# Minibinder variants against the thioesterase YigI

The target was the medium/long-chain acyl-CoA thioesterase YigI from Alphaproteobacteria.

Target sequence: MDIRTEQELRVSFLNQPLMPYIGAKLTSISSGKANIEVAYDKNITQQHGLFHGGISGAIADNAAGFAAMTLMGKEKEPLTIEFKINFLNIANGEKLIAEAVILQGGRSIFHGESKVYTIKDKNKILTASALVTIKATTKVSETLC

Starting binder sequence: DEDDIDFLSPDALEALREAAPPGLEEERELFAIAVGLAKTREQRRQRLRNFYWFLRGRGAFDDPAVARRLRERVRRRQ

Predicted starting complex, target first:
């Protein structure tokens, strides 16, 4: 099985327009693990100036997808089938960090866990937790599916 | 405002690299690699636009002088 290099994974991350748009950065990636960080920006907040829960959801899902991508062949790409996120604390801080790990992977289905933390005054506070089900699917042709 | 930026300018990549604040050296090089791997002009434009928005989200343009220098190098042609 021909797996992606770290550089290939990091380039793939940056080619998702959403991630640069929100200032997201893939801070670590290794076998079955990925971390994504987003710095506070008032353009990605909810109405009271806290990080929008959708931002936490996006980085939790994507971190799990990239964690799964480390374990599949280059001809495959991750497709999130579903995920559930629980918001545990308000997202008040200087940045969000999603830390994902693949708990179990098979030939085509991966189960991941993403934990989202906010950093406030050097304290790391768990703000959300997600379970993510990911399918390894054959890359889609550039023609319309 | 990105509307004034010609992302397909020959100078666009280097101007964006110069706008990157300290501490983002890895990401700067990764964006350059992503741009170099583009297979179409539209992919190239989008990947340069991705780089611009990343820098904006990381505060690169909080200093108006940085934003002005970028625009001066890569302003849309008349």
């Amino acid at each position: 099985m021909d797996i992606r290099t770290e550089q290939e994974l990091r380039v793939s991350f940056l080619n998702q327009p959403l991630m640069p748009y929100i200032g997201a950065k893939l801070t670590s990636i290794s076998s079955g693990k990925a971390n994504i960080e987003v710095a506070y920006d008032k353009n990605i907040t909810q109405q009271h100036g806290l990080f929008h829960g959708g931002i936490s959801g996006a980085i939790a899902d994507n971190a799990a997808g990239f964690a799964a991508m480390t374990l599949m062949g280059k001809e495959k790409e991750p497709l999130t089938i579903e995920f559930k996120i629980n918001f545990l604390n308000i997202a008040n801080g200087e940045k969000l960090i999603a830390e994902a790990v693949i708990l179990q992977g098979g030939r085509s289905i991966f189960h991941g866990e993403s934990k989202v933390y906010t950093i406030k005054d050097k304290n790391k506070i768990l703000t959300a937790s997600a379970l993510v089900t990911i399918k390894a699917t054959t890359k889609v042709s550039e023609t319309l599916c | 405002d990105e509307d004034d930026i010609d992302f397909l300018s020959p100078d666009a990549l280097e101007a964006l690299r110069e706008a990157a604040p300290p501490g983002l050296e890895e990401e700067r090089e990764l964006f350059a690699i992503a741009v170099g791997l583009a297979k179409t002009r539209e992919q190239r434009r989008q990947r340069l636009r991705n780089f611009y928005w990343f820098l904006r989200g990381r505060g690169a343009f909080d200093d108006p002088a940085v934003a002005r220098r970028l625009r001066e190098r890569v302003r849309r042609r008349q």

All structures here were modelled, so every effect on binding is a prediction rather than a measurement.

## 1. E27I and R47K

With E27I and R47K, the binder ranked far lower than the starting design, which remained the incumbent. Binder E27 in helix 2 had formed a salt bridge with target K25, and R47 in helix 3 had rested against target N15. The variant had no reliable docked position, and the two mutations could not be judged separately.

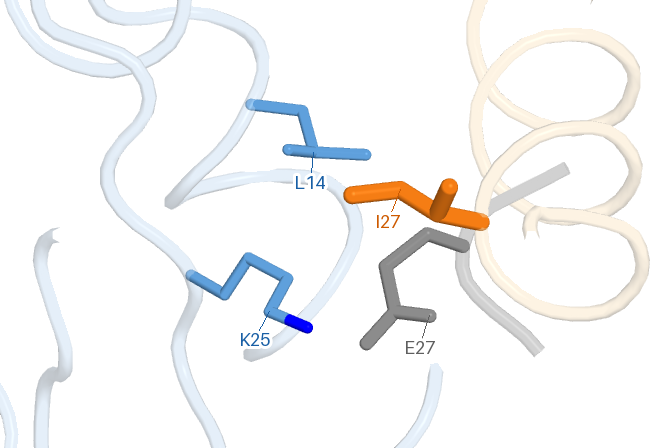
E27I near target L14 and K25, with the old side chain in gray, the new one in orange and target residues in blue. Each close-up shows one of several predicted models, with close polar atoms joined by dashes; the text counts only contacts that most of the models share.

## 2. R47D

R47D alone made the binder far less likely to bind, by the model, and no convincing complex emerged. Aspartate is shorter than arginine and opposite in charge, so it may have been unable to replace the contact with target N15.

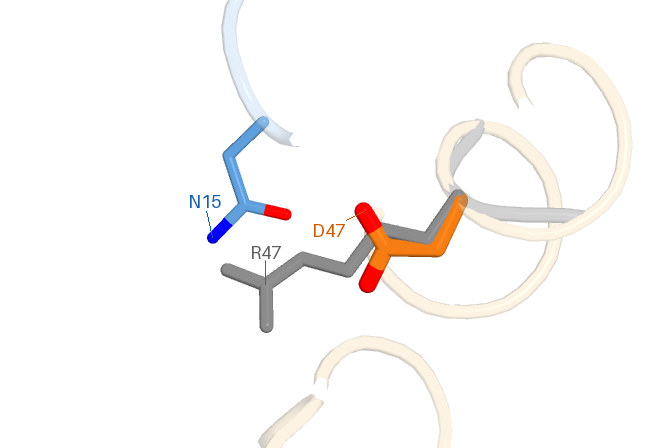
R47D beside target N15, with the variant superimposed on the earlier design's pose.

## 3. Q43M and R58Q

The variant carrying Q43M and R58Q ranked higher and became the incumbent. Both positions lie in helix 3. Binder Q43 had lacked a stable contact, and M43 only grazed target E142 and C145.

Binder R58 had formed a salt bridge with target E37 but also lay against the positive target K25. Q58 gave up both while keeping the hydrogen bond to the backbone of target G23. Relief of charge repulsion was a plausible benefit, though neither mutation was tested alone.

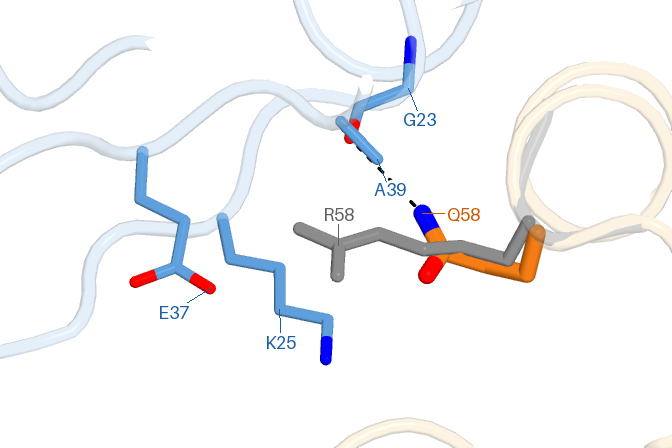
R58Q with target G23, K25, E37 and A39.

## 4. E26I and A38T

Combining E26I with A38T sent the design far down the ranking and left its placement uncertain. Isoleucine removed the charge through which binder E26, in helix 2, had paired with target R10. Threonine added a branched side chain at binder A38, a loop residue with no consistent target contact. Either could have been responsible.

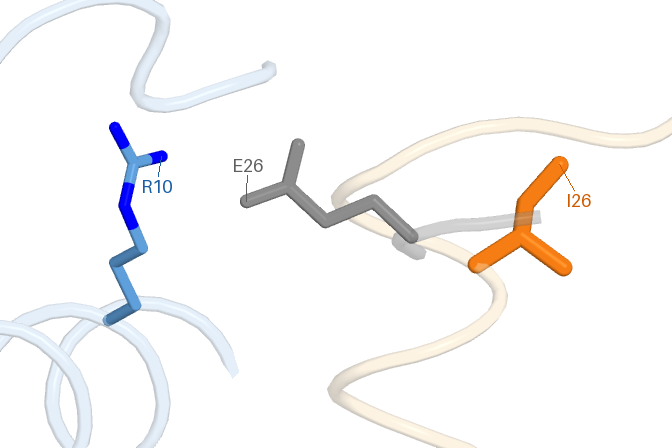
E26I beside target R10, with the variant overlaid on the earlier design's pose.

## 5. K39H and M43Y

By the model, K39H with M43Y was far less likely to bind than the incumbent. Binder K39, in the loop, had made no lasting contact, and M43 had only brushed target E142 and C145. The variant could not be docked reliably, which the loss of such marginal contacts did not explain.

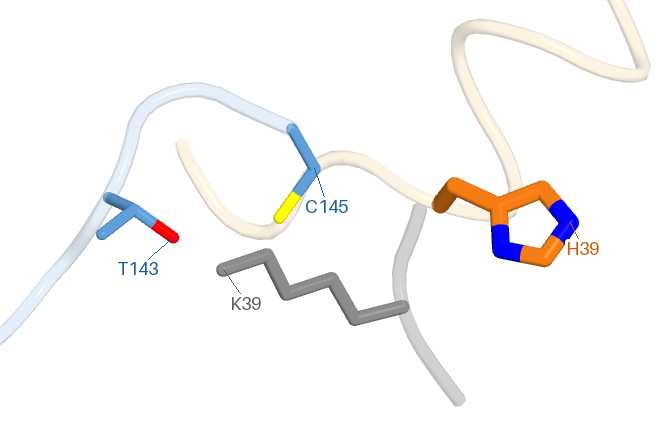
K39H near target T143 and C145, with the variant placed on the earlier design's pose.

## 6. N50G

The single mutation N50G ranked far lower. From helix 3, binder N50 had hydrogen-bonded to the backbone of target L14 and nestled against target P17 and P20. Glycine kept only a faint contact with P20. The compact amide probably supplied both a polar anchor and a close fit, and glycine may also have weakened the helix.

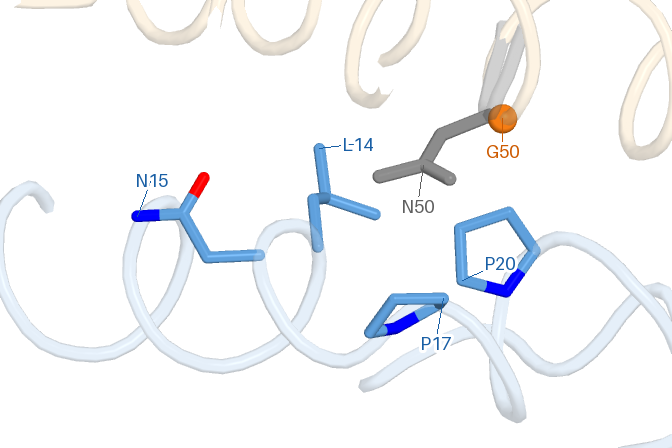
N50G with target L14, N15, P17 and P20.

## 7. I33A and W53N

A variant with I33A and W53N ranked lower than the incumbent. Binder I33 in helix 2 had lain against target Q7 and V11, which alanine scarcely reached. N53 still met target Y21, but without tryptophan's broad aromatic face. Binder Q58 also lost its hydrogen bond to target G23. Reduced nonpolar coverage at either mutated site could have explained the decline.

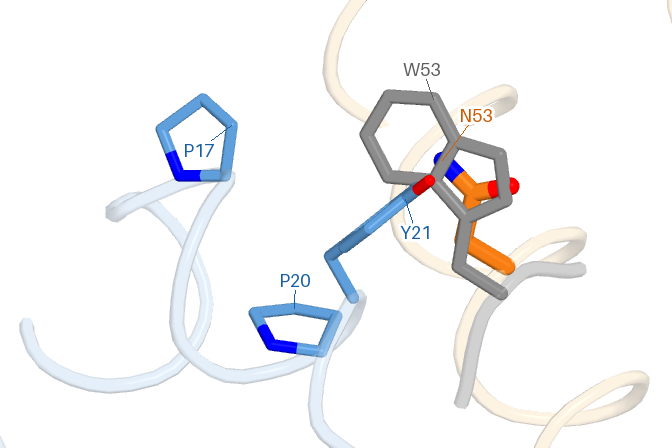
W53N with target P17, P20 and Y21.

## 8. A38M

On its own, A38M left the binder far less likely to bind, by the model. The alanine had no regular target contact to lose, yet the methionine variant lacked a dependable binding pose. The contacts offered no explanation, but the binder's loop may have needed a small residue here to hold its shape or clear the target.

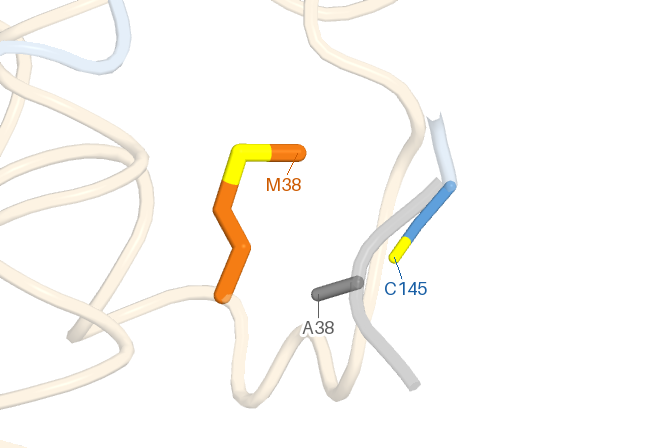
A38M near target C145, with the variant superimposed on the earlier design's pose.

## 9. R47N and N50W

R47N together with N50W ranked far lower, with no trustworthy complex. In the incumbent, binder R47 had hydrogen-bonded to target N15, and N50 to the backbone of target L14. Asparagine shortened the reach at 47, while tryptophan may have been too bulky beside target P17 and P20. Both positions had already proved sensitive individually.

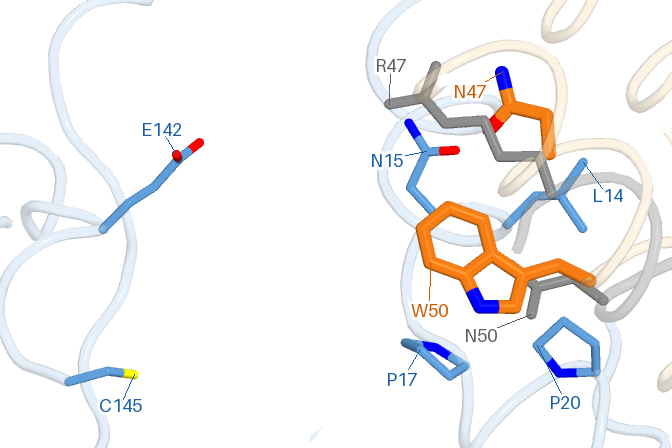
N50W and R47N with target L14, N15, P17, P20, E142 and C145.

## 10. A38L and N50S

The model rated the A38L and N50S variant far less likely to bind and could not place it with confidence. Leucine enlarged the binder's loop residue, as methionine had. Serine is polar, but may have been too short to reproduce the hydrogen bond from N50 to target L14 and its fit against the prolines. Their separate effects remained unknown.

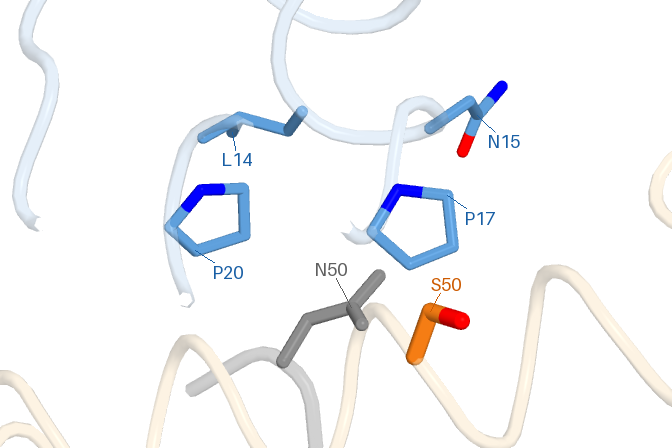
N50S with target L14, N15, P17 and P20.

## 11. F31L

F31L lowered the ranking. Binder F31 in helix 2 had spanned target L14 and P20, whereas leucine reached only L14. Binder N50 also lost its contact with target P17. Hydrophobic character alone seemed insufficient here, and the phenyl ring probably filled the space between the target's leucine and proline better.

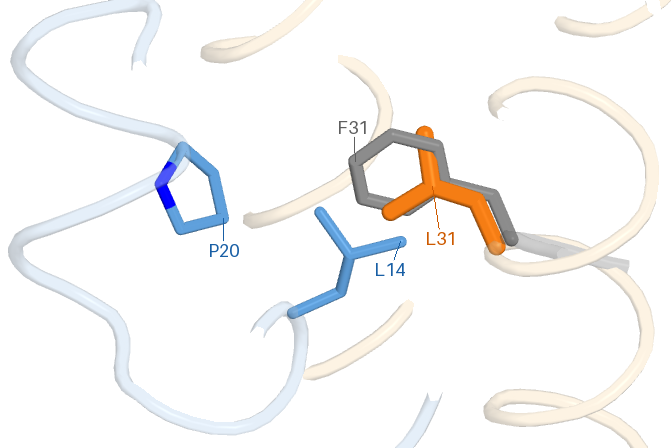
F31L with target L14 and P20.

## 12. L37Y and Q46F

Introducing L37Y and Q46F produced a far lower ranking. Binder L37 in helix 2 had no persistent target contact, while Y37 hydrogen-bonded to target Q7 and leaned on V11. In helix 3, F46 kept the contact that Q46 had made with target P17. These contacts did not account for the drop, although accommodating two new rings may have strained the fit.

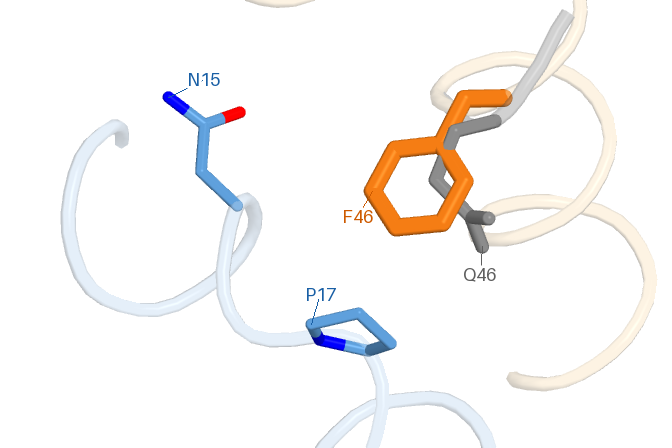
Q46F with target N15 and P17.

## 13. G36A and L37Q

The G36A and L37Q variant ranked about level with the incumbent and was not kept. Neither glycine nor alanine at binder position 36 engaged the target consistently, and Q37 merely skimmed target V11. Binder R47 lost its hydrogen bond to target N15 without an evident penalty, suggesting that this bond was not the whole of the arginine's value.

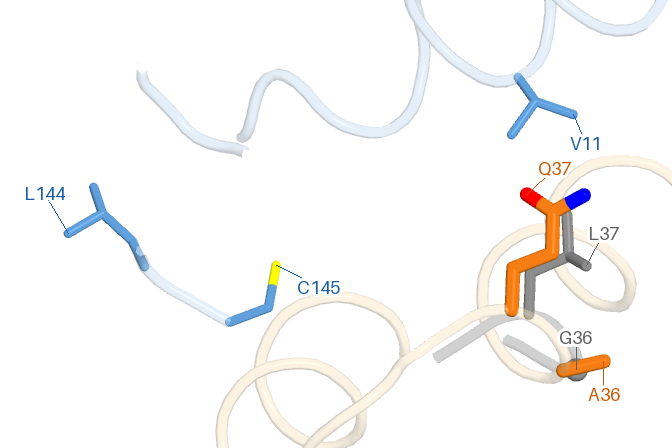
L37Q and G36A with target V11, L144 and C145.

## 14. L37T and Q46M

L37T plus Q46M left the ranking essentially unchanged, so the incumbent stayed. Binder T37, like the leucine before it, made no sustained target contact. M46 lay against target P17 as glutamine had. A flexible side chain of similar length appeared adequate beside this proline, whether polar or not.

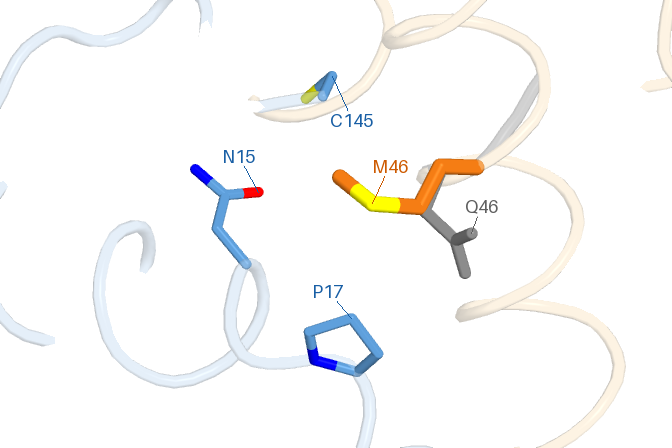
Q46M with target N15, P17 and C145.

## 15. L37F and A38E

With L37F and A38E, binding became far less likely, by the model. Binder F37 gained contact with target V11 and E38 just reached target N15, but binder Q46 lost its contact with target P17. Every variant that enlarged A38 had now ranked far lower, as had both with an aromatic residue at 37, so either mutation could have caused the fall.

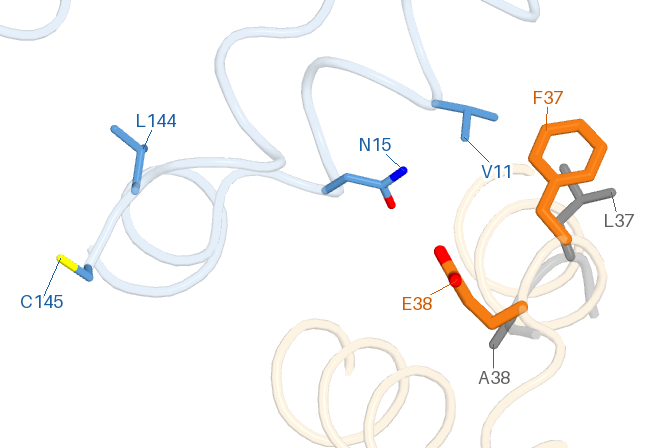
L37F and A38E with target V11, N15, L144 and C145.

## 16. E27Y

E27Y ranked higher and was carried forward as the new incumbent. Binder E27 had by then been only in slight contact with target K25, whereas tyrosine settled against both K25 and L14. Its ring probably suited the nonpolar surfaces of the leucine and the lysine's long stem.

Elsewhere, binder Q58 gained a hydrogen bond to target K25. Binder R47 lost its hydrogen bond to target N15, and F54 its contact with target G23.

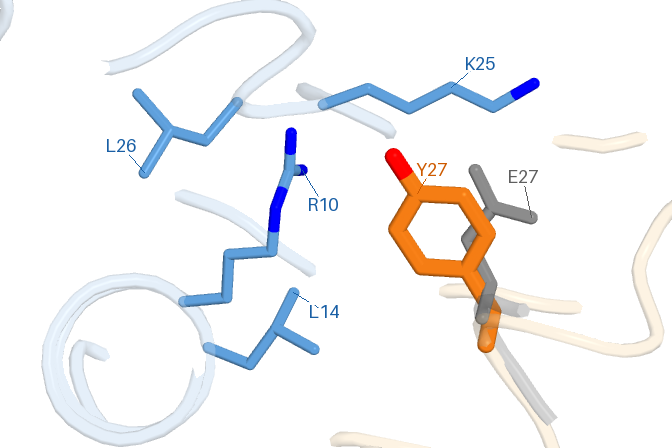
E27Y with target R10, L14, K25 and L26.

## 17. L30I and F31Y

Against the new incumbent, L30I with F31Y ranked lower. Binder I30 added target V11 to the R10 and L14 contacts of leucine, and Y31 still spanned target L14 and P20. Binder A34 gained contact with L14, and R47 recovered its hydrogen bond to target N15.

However, binder Y27 lost target L14, I33 lost V11, and Q58 lost its bond to K25. The altered branching or the added hydroxyl may have shifted helix 2 unfavorably.

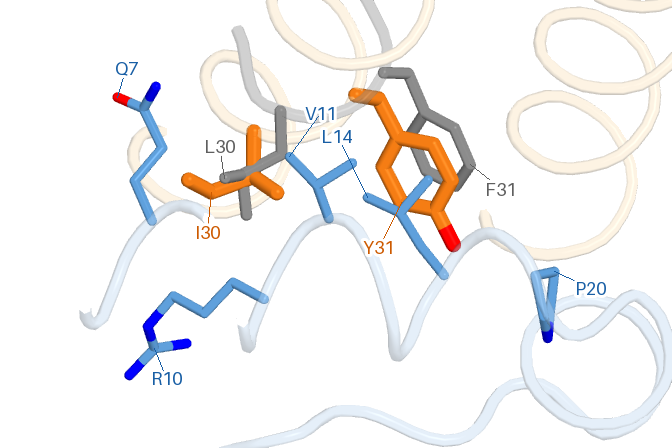
L30I and F31Y with target Q7, R10, V11, L14 and P20.

## 18. E26L

By the model, the E26L variant was about as likely to bind as the incumbent, and it was not adopted. Leucine replaced the salt bridge to target R10 with a glancing contact, so that charge pair appeared dispensable. This cast more suspicion on A38T in variant 4, although that variant had isoleucine at position 26.

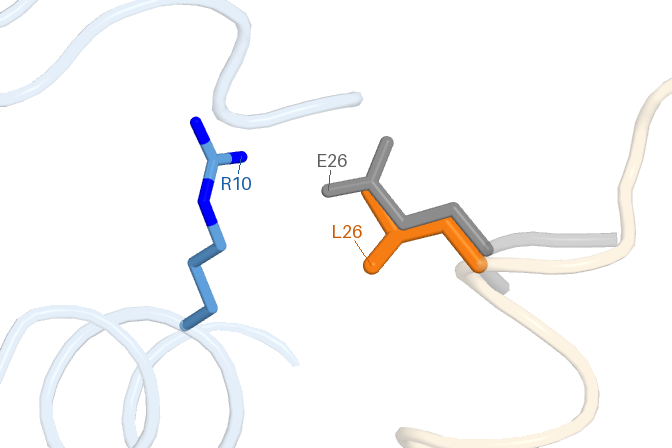
E26L beside target R10.

## 19. M43Q and G57Y

The pairing of M43Q and G57Y ranked higher and replaced the incumbent. M43Q restored the binder's original glutamine, with neither residue holding a stable target contact. G57 in helix 3 had also lacked one, but Y57 lay against target I22, G23, A39 and D41 and hydrogen-bonded to the backbone of A39.

Binder F54 regained contact with target G23, while Q58 lost its bond to target K25. The tyrosine's added surface and polar anchor were the likelier source of the gain, though the mutations were not separated.

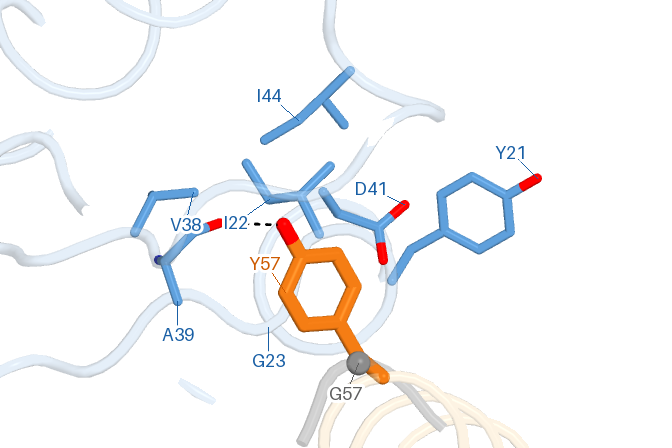
G57Y with target Y21, I22, G23, V38, A39, D41 and I44.

## The final design and what the target favored

The best design overall was variant 19, which ranked far higher than the start and had a confidently predicted interface. It retained E27Y, G57Y and R58Q.

Final binder sequence: DEDDIDFLSPDALEALREAAPPGLEEYRELFAIAVGLAKTREQRRQRLRNFYWFLRYQGAFDDPAVARRLRERVRRRQ

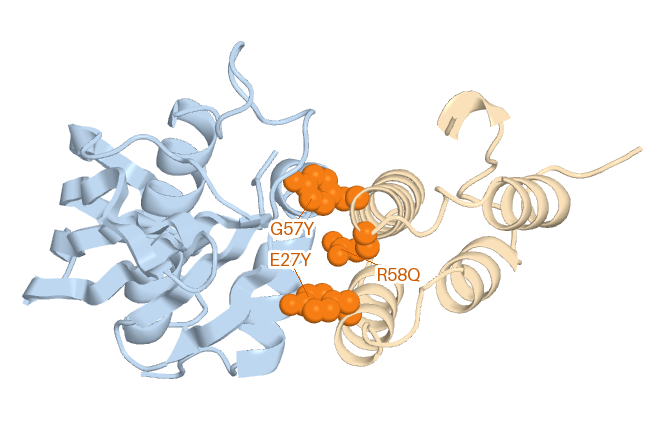
The final complex, with the target in pale blue, the binder in pale orange and side chains that differ from the start as orange spheres.

The predictions favored broad nonpolar contact from binder helix 2: tyrosine at 27 against target K25, leucine at 30 against R10 and L14, phenylalanine at 31 across L14 and P20, and isoleucine at 33 against Q7 and V11. Of these, only positions 27 and 31 were tested singly.

In helix 3, they favored a long, positive arginine at 47 beside target N15 and a compact asparagine at 50 bonding to the L14 backbone. Aromatic residues covered the adjoining surface: binder W53 met target Y21, the unmutated F54 met P20, G23 and K25, and Y57 extended to the A39 backbone. Neutral glutamine at 58 appeared compatible with the nearby target K25, although it made no steady contact in the final model.

The binder's salt bridge at 26 seemed optional, and the model tolerated glutamine or threonine at 37 and methionine at 46. It most clearly disfavored aspartate at 47, glycine at 50 and enlarging the loop residue A38. Aromatic residues at 37, 43 and 46 also warranted caution, though each was tried only alongside another mutation.